The target is an RNA methyltransferase from Pseudomonadota.

Target sequence: MCLGIPMQVVEVDGAFAWCEGRGRRERLNILWLGETSPGDWVYAVLGQAREKLTEQRVAEINLALDGLAAALQGETNLDAYFPDLTPPR

Starting nanobody sequence: EVQLVESGGGLVQPGRSLTLSCAASGFTLSNDDMGWYRQAPGKQRELVAAIVGGSTEYADSVKGRFTISRDNAKNSIYLQMNSLRPEDTALYYCARVLVVNRKLKYVWGQGTQVTVSS

The predicted pose of the binder on its target:
């Protein structure tokens, strides 16, 4: 199962769109979204745009993905990635 | 001028079948991207099945049970729905998918109600 990432629609090409996000450029199937315009943010999974995202939701997902990446590299202090947590005890 | 008219909905028991029809007018249905979408009360409209570039696509929840098809002679698309379940209850919309002013746009039908209940 591929990890879903936020991507921004750059160009609509029929039932597909060229999208960019997190250093990637992909052509995504956008039929699941309804009406779609350049500038829309989408949650990309396995070549498909699964849902539209608000800018706030994009920021939240990207922060969580950054925290996951840091954890996989062995970081033990993840407070910056989860700012709604209480300070460390 | 461009119109899509759905028909074939109704009340059916779980496990039964229905065939939905969508008749197009104002354009010739040949290689257009077309689809069936559904909306249950209180939920967002979702893709059920589509014909895109000569291929078909299905929502995971309907794969193996639903089949989309096209009949160019009748200027129509169809949705064969088998093994119907209560969660398939929704207003079903036929849609033409096209790009207008660099945006993906839809032409929607008025919808046909499918109710699956004991």
């Amino acid at each position: 199962m591929c990890l879903g990432i936020p991507m921004q629609v750059v160009e609509v090409d029929g039932a597909f769109a060229w999208c960019e996000g997190r250093g990637r450029r992909e052509r995504l199937n956008i039929l699941w979204l309804g009406e779609t315009s350049p500038g829309d943010w989408v949650y990309a999974v396995l070549g498909q745009a699964r849902e539209k995202l608000t800018e706030q939701r994009v920021a939240e997902i990207n922060l969580a993905l950054d925290g996951l990446a840091a954890a996989l590299q062995g970081e033990t202090n993840l407070d910056a990635y989860f700012p709604d947590l209480t300070p460390p005890r | 001028e461009v119109q899509l008219v759905e028909s074939g909905g109704g009340l059916v028991q779980p496990g039964r079948s229905l065939t939905l029809s969508c008749a197009a007018s104002g354009f010739t249905l040949s290689n257009d991207d077309m689809g069936w979408y559904r909306q249950a009360p209180g939920k967002q409209r979702e893709l059920v099945a589509a014909i895109v570039g000569g291929s078909t696509e299905y929502a995971d929840s309907v794969k193996g049970r639903f089949t989309i098809s096209r009949d160019n002679a009748k200027n129509s698309i169809y949705l064969q729905m088998n093994s119907l379940r209560p969660e398939d209850t929704a207003l079903y919309y036929c849609a033409r998918v096209l790009v207008v002013n660099r945006k993906l746009k839809y032409v929607w039908g008025q919808g046909t109600q499918v109710t699956v209940s004991s």

Nothing here was measured; every structure and every effect on binding is a computed prediction.

## Trial 1: K103L

With K103L in CDR3, predicted binding was far looser than for the starting design. The lysine had rested against target S37, while the leucine variant could not be placed reliably on the target. A hydrophobic side chain may be a poor neighbour for that serine's hydroxyl. The starting design remained the current lead.

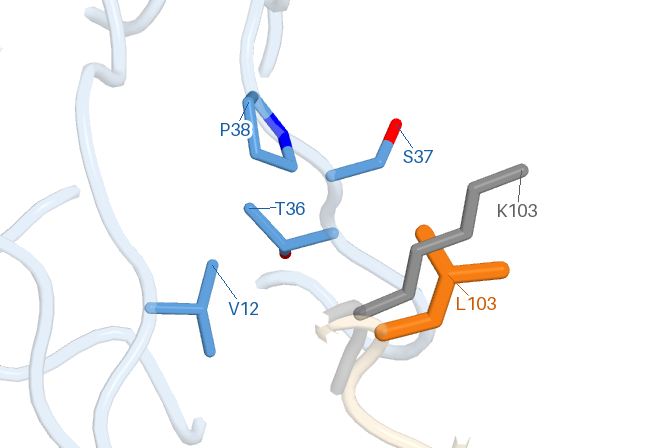
K103L beside target V12, T36, S37 and P38, with the old side chain gray, the new one orange and target residues blue. Each close-up shows one of several predicted models, with close polar atoms joined by dashes; a bond that most other predictions lack is treated as absent in the text.

## Trial 2: R102I and Y106K

The R102I/Y106K variant's predicted affinity decreased. In the current lead's CDR3, R102 only grazed target V12 and P38, whereas Y106 hydrogen bonded to the backbone of target L31 and lay against G34 and E35. The tyrosine looked like the greater loss, but with paired replacements and no dependable model of the complex, neither could be singled out.

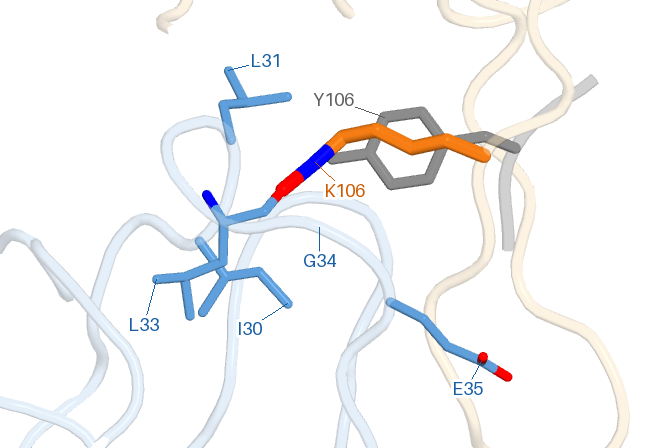
Y106K with target I30, L31, L33, G34 and E35.

## Trial 3: R102I and Y106H

For R102I combined with Y106H, the computed strength of binding shrank. Histidine keeps an aromatic ring but is shorter than tyrosine, so it may have failed to reach the backbone of target L31. No reliable binding geometry emerged to check this.

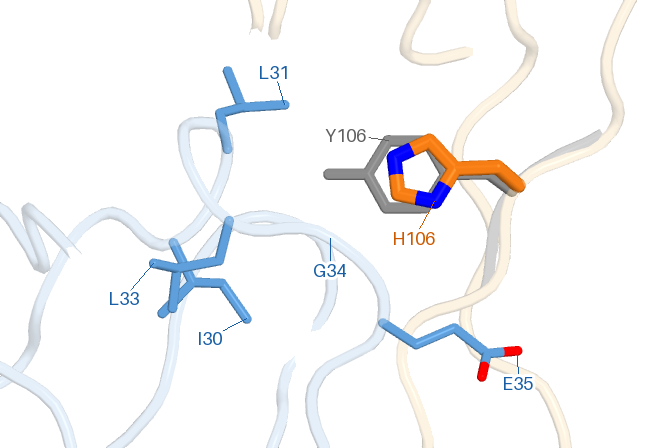
Y106H near target I30, L31, L33, G34 and E35.

## Trial 4: Y106H

After Y106H alone, the binder showed a predicted loss in affinity relative to the current lead. Its placement was again uncertain, but this replacement was evidently harmful without R102I. The target loop probably suits tyrosine's combination of a broad ring over G34 and E35 and a hydroxyl that extends toward L31.

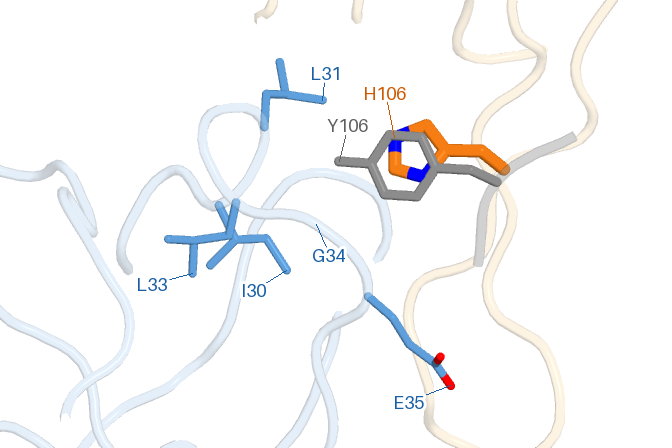
Y106H alongside target I30, L31, L33, G34 and E35.

## Trial 5: V99S and Y106N

Introducing V99S and Y106N into CDR3 gave looser predicted binding. Binder V99 had sat against target G14, and Y106 against target G34 and E35. Glycines leave the backbone open to close packing, which smaller, polar side chains may exploit less well. The variant gave no trustworthy pose, and the two effects could not be separated.

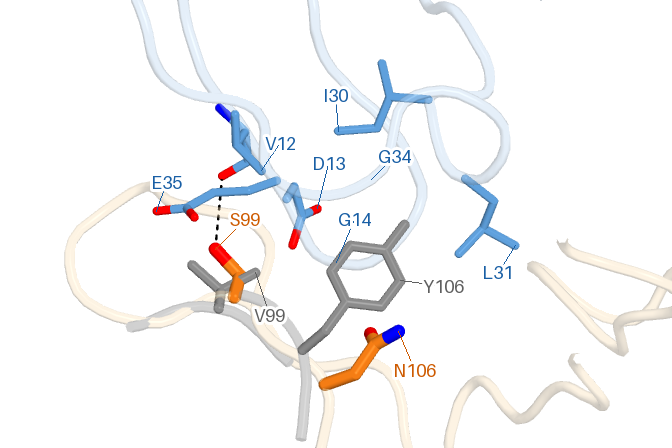
V99S and Y106N with target V12, D13, G14, I30, L31, G34 and E35.

## Trial 6: K105Y

The K105Y variant's modelled affinity decreased. This CDR3 lysine had lain along target E35 and formed a salt bridge with it. Where the tyrosine would sit was unresolved, but it has no positive charge to pair with the glutamate, a likely reason for the loss.

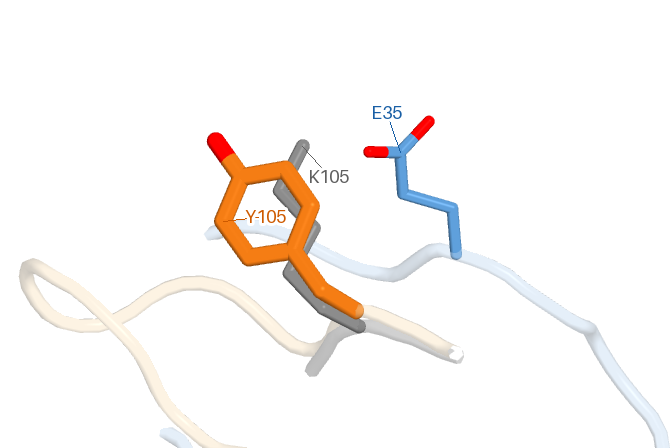
K105Y next to target E35.

## Trial 7: K103S

For the K103S variant, the predicted strength of binding grew greatly. Serine kept the contact with target S37 and added a hydrogen bond to it, while neighbouring binder R102 settled against target P38. Taken with the leucine result, this suggests that the site prefers a short, polar side chain that can bond at close range. This variant became the current lead.

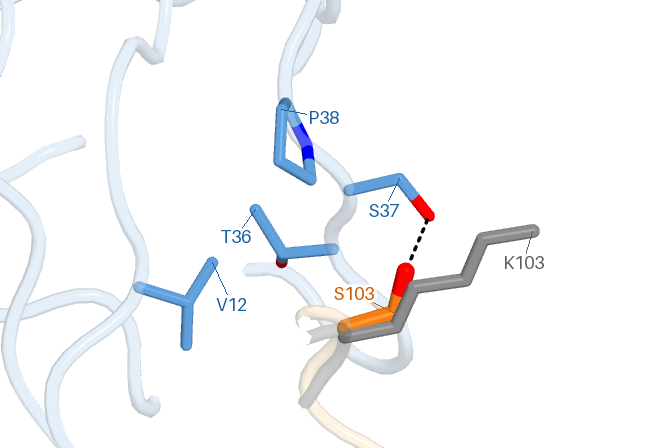
K103S with target V12, T36, S37 and P38.

## Trial 8: E57M and Y106H

After E57M in CDR2 and Y106H in CDR3, the binder showed a large predicted loss in affinity against the current lead. Binder E57 had hydrogen bonded to target N29; the nonpolar methionine leaned on target L31 instead. Histidine still touched target G34 but lost tyrosine's contact with E35 and its bond to the L31 backbone. Since Y106H had already hurt alone, the share due to E57M was unclear.

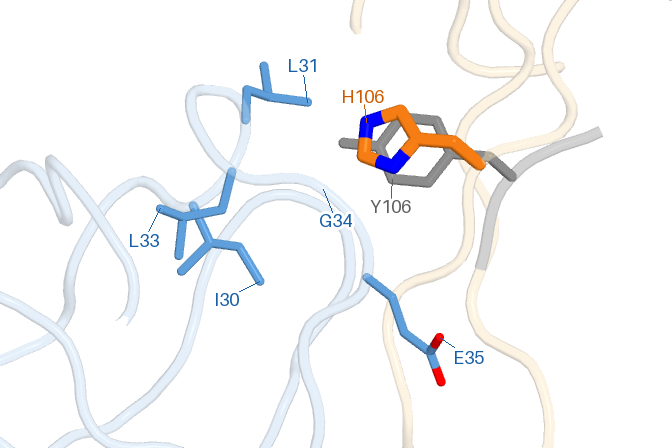
Y106H shown with target I30, L31, L33, G34 and E35.

## Trial 9: L29V and G54D

With L29V in CDR1 and G54D in CDR2, predicted binding was tighter. Neither position made a consistent contact with the target before or after, so the contacts do not explain the gain, and neither replacement was tested alone. Both were carried forward in the current lead.

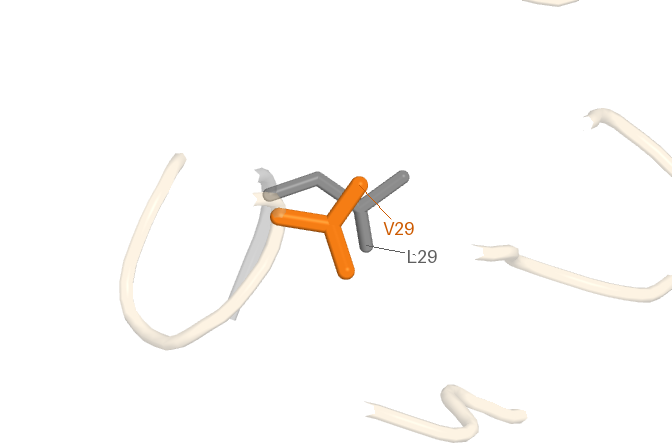
L29V in the binder, with no target residue close enough to be drawn.

## Trial 10: L104H

The L104H variant's predicted affinity fell sharply. This CDR3 leucine had nestled against target I30 while its backbone hydrogen bonded to that of target T36. The histidine variant had no well-defined bound position. A flat, more polar ring plausibly matches the aliphatic I30 poorly.

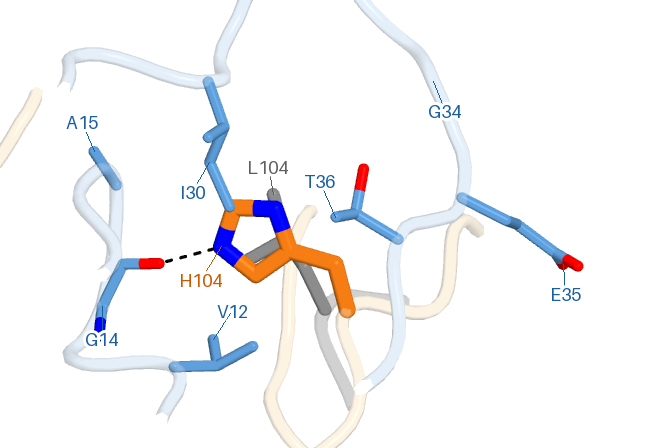
L104H among target V12, G14, A15, I30, G34, E35 and T36.

## Trial 11: V97L

For V97L in CDR3, the computed strength of binding grew. Like valine, leucine only brushed target L31, and the changes appeared elsewhere. Binder A50, V52 and E57 gained contact with target L31, while binder Y37 and Y106 lost their hydrogen bonds to its backbone. The larger side chain may have shifted the fit so that CDR2 buried this hydrophobic residue better, outweighing the lost bonds. V97L joined the current lead.

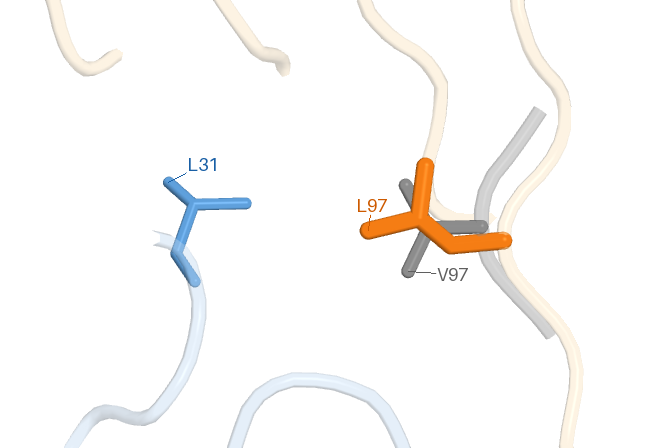
V97L beside target L31.

## Trial 12: D33F

After D33F in CDR1, the binder showed a steep drop in predicted affinity. In the current lead, D33 hydrogen bonded to the backbone of target A15. Phenylalanine's side chain cannot make that bond and might crowd the target loop, although the modelled complex was too uncertain to show this.

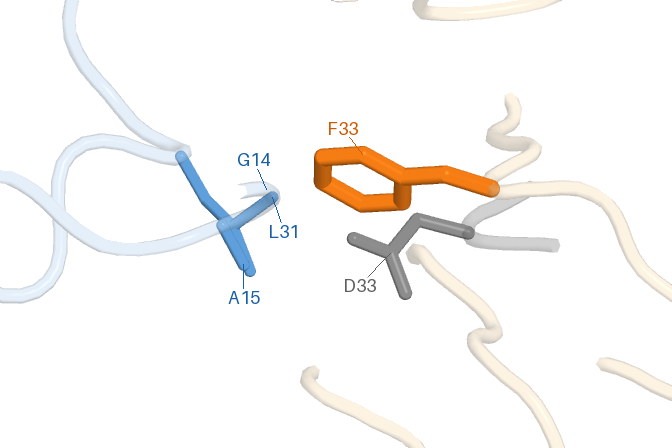
D33F with target G14, A15 and L31.

## Trial 13: R102K and S103K

Introducing R102K and S103K loosened predicted binding. Binder K102 only skimmed target V12 and P38, where arginine had sat against P38. The restored K103 touched target S37 without serine's hydrogen bond. Elsewhere, binder L104 gained contact with target T36, and binder E57 lost a hydrogen bond to target W32. The result fitted the earlier preference for serine, though R102K may have contributed.

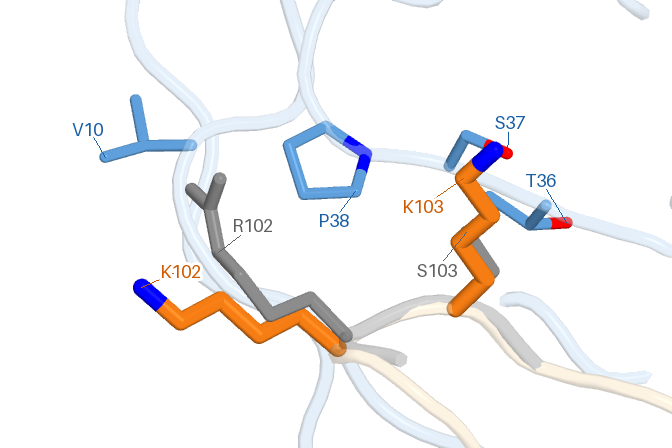
S103K and R102K with target V10, T36, S37 and P38.

## Trial 14: D33A

The D33A variant's computed affinity decreased. Alanine gave up the bond to the target A15 backbone and made no lasting contact, and binder E57 again lost its bond to target W32. Because both a small and a large nonpolar residue did worse, aspartate's hydrogen bond probably matters. Bulk may explain the heavier penalty for phenylalanine.

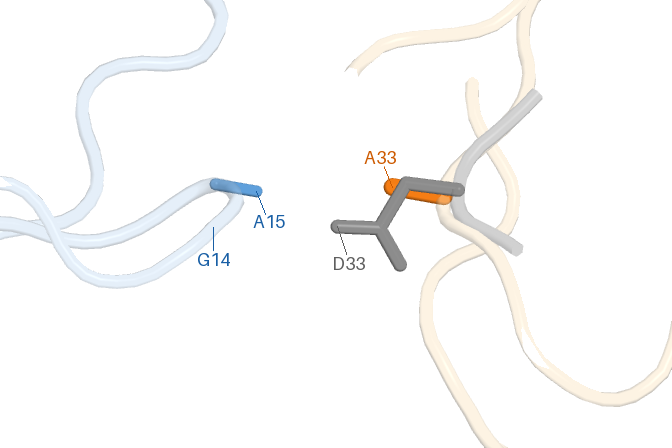
D33A near target G14 and A15.

## Trial 15: L104N

For the L104N variant, the predicted strength of binding shrank greatly. Asparagine kept the backbone pairing with target T36, added another hydrogen bond to that backbone and touched target V12 and T36, but it lost I30. Binder Y37 regained its bond to the target L31 backbone, while binder E57 lost its bonds to target N29 and W32. As with histidine, polarity seemed a poor substitute for leucine's hydrophobic fit.

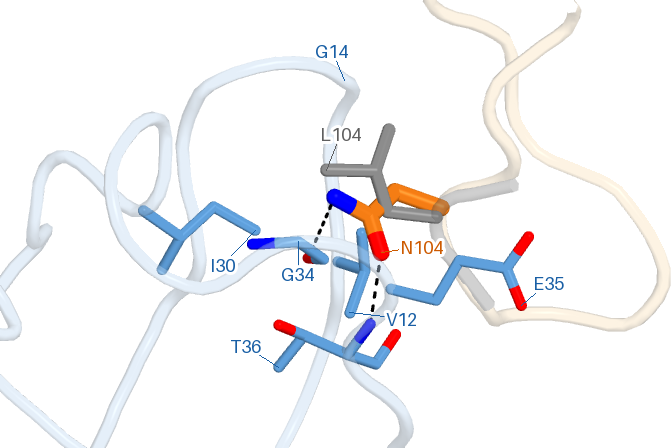
L104N among target V12, G14, I30, G34, E35 and T36.

## Trial 16: V52F and V99Y

After V52F in CDR2 and V99Y in CDR3, the binder showed a large predicted loss in affinity relative to the current lead. Binder F52 met target A15, F16 and L31, just as valine had. Binder V99 had lightly touched target V12 and G14, whereas tyrosine lay against G14 and hydrogen bonded to the A15 backbone. Binder Y37 again recovered its bond to target L31, and binder E57 lost its bonds to target N29 and W32. The added bulk may have displaced CDR2, but neither replacement could be blamed individually.

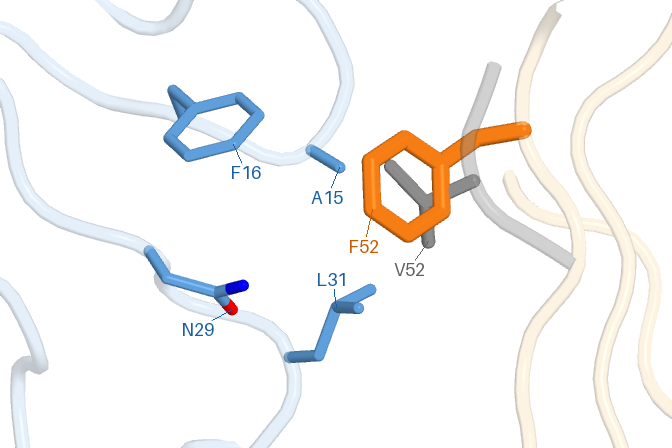
V52F with target A15, F16, N29 and L31.

## The best design and what the predictions favor

The top-ranked variant carried L29V, G54D, V97L and K103S. It had a confidently modelled interface and was predicted to bind far better than the starting design.

Final sequence: EVQLVESGGGLVQPGRSLTLSCAASGFTVSNDDMGWYRQAPGKQRELVAAIVGDSTEYADSVKGRFTISRDNAKNSIYLQMNSLRPEDTALYYCARLLVVNRSLKYVWGQGTQVTVSS

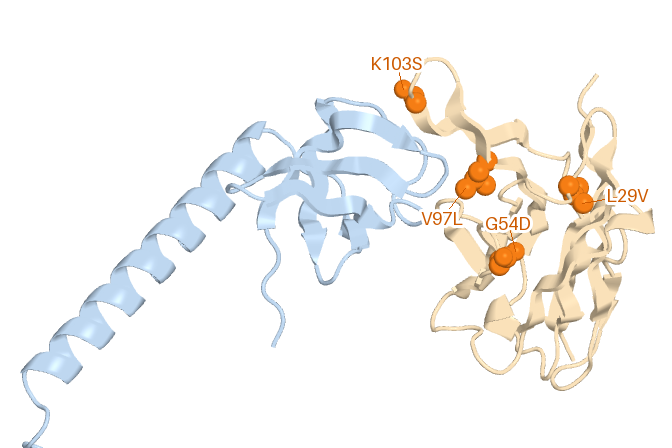
The whole final complex, with the target pale blue, the binder pale orange and the side chains that differ from the start as orange spheres.

Along the target loops spanning I30 to P38, the predictions favor a precise pattern in CDR3: a small hydrogen bonding residue at 103 for target S37, leucine at 104 for target I30 with its backbone paired to T36, a positive charge at 105 for target E35, and tyrosine at 106 over target G34 and E35. Binder R102 adds contact with target P38.

They also favor hydrophobic cover for target L31 and W32, supplied by framework L47 and by CDR2 A50, V52 and A59, with leucine preferred to valine at binder position 97. Polar contacts complete the site, with binder D33 bonding to the target A15 backbone and binder E57 to target N29 and W32. Binder V29 and D54 are supported only as a pair.

The models argue against nonpolar residues at binder position 33, leucine or lysine at 103, polar residues at 104, tyrosine at 105, replacing Y106, and placing aromatics at 52 and 99 together. An added hydrogen bond was not enough in variants that gave up existing contacts, so the predictions favor judging each replacement by its effect on the whole interface.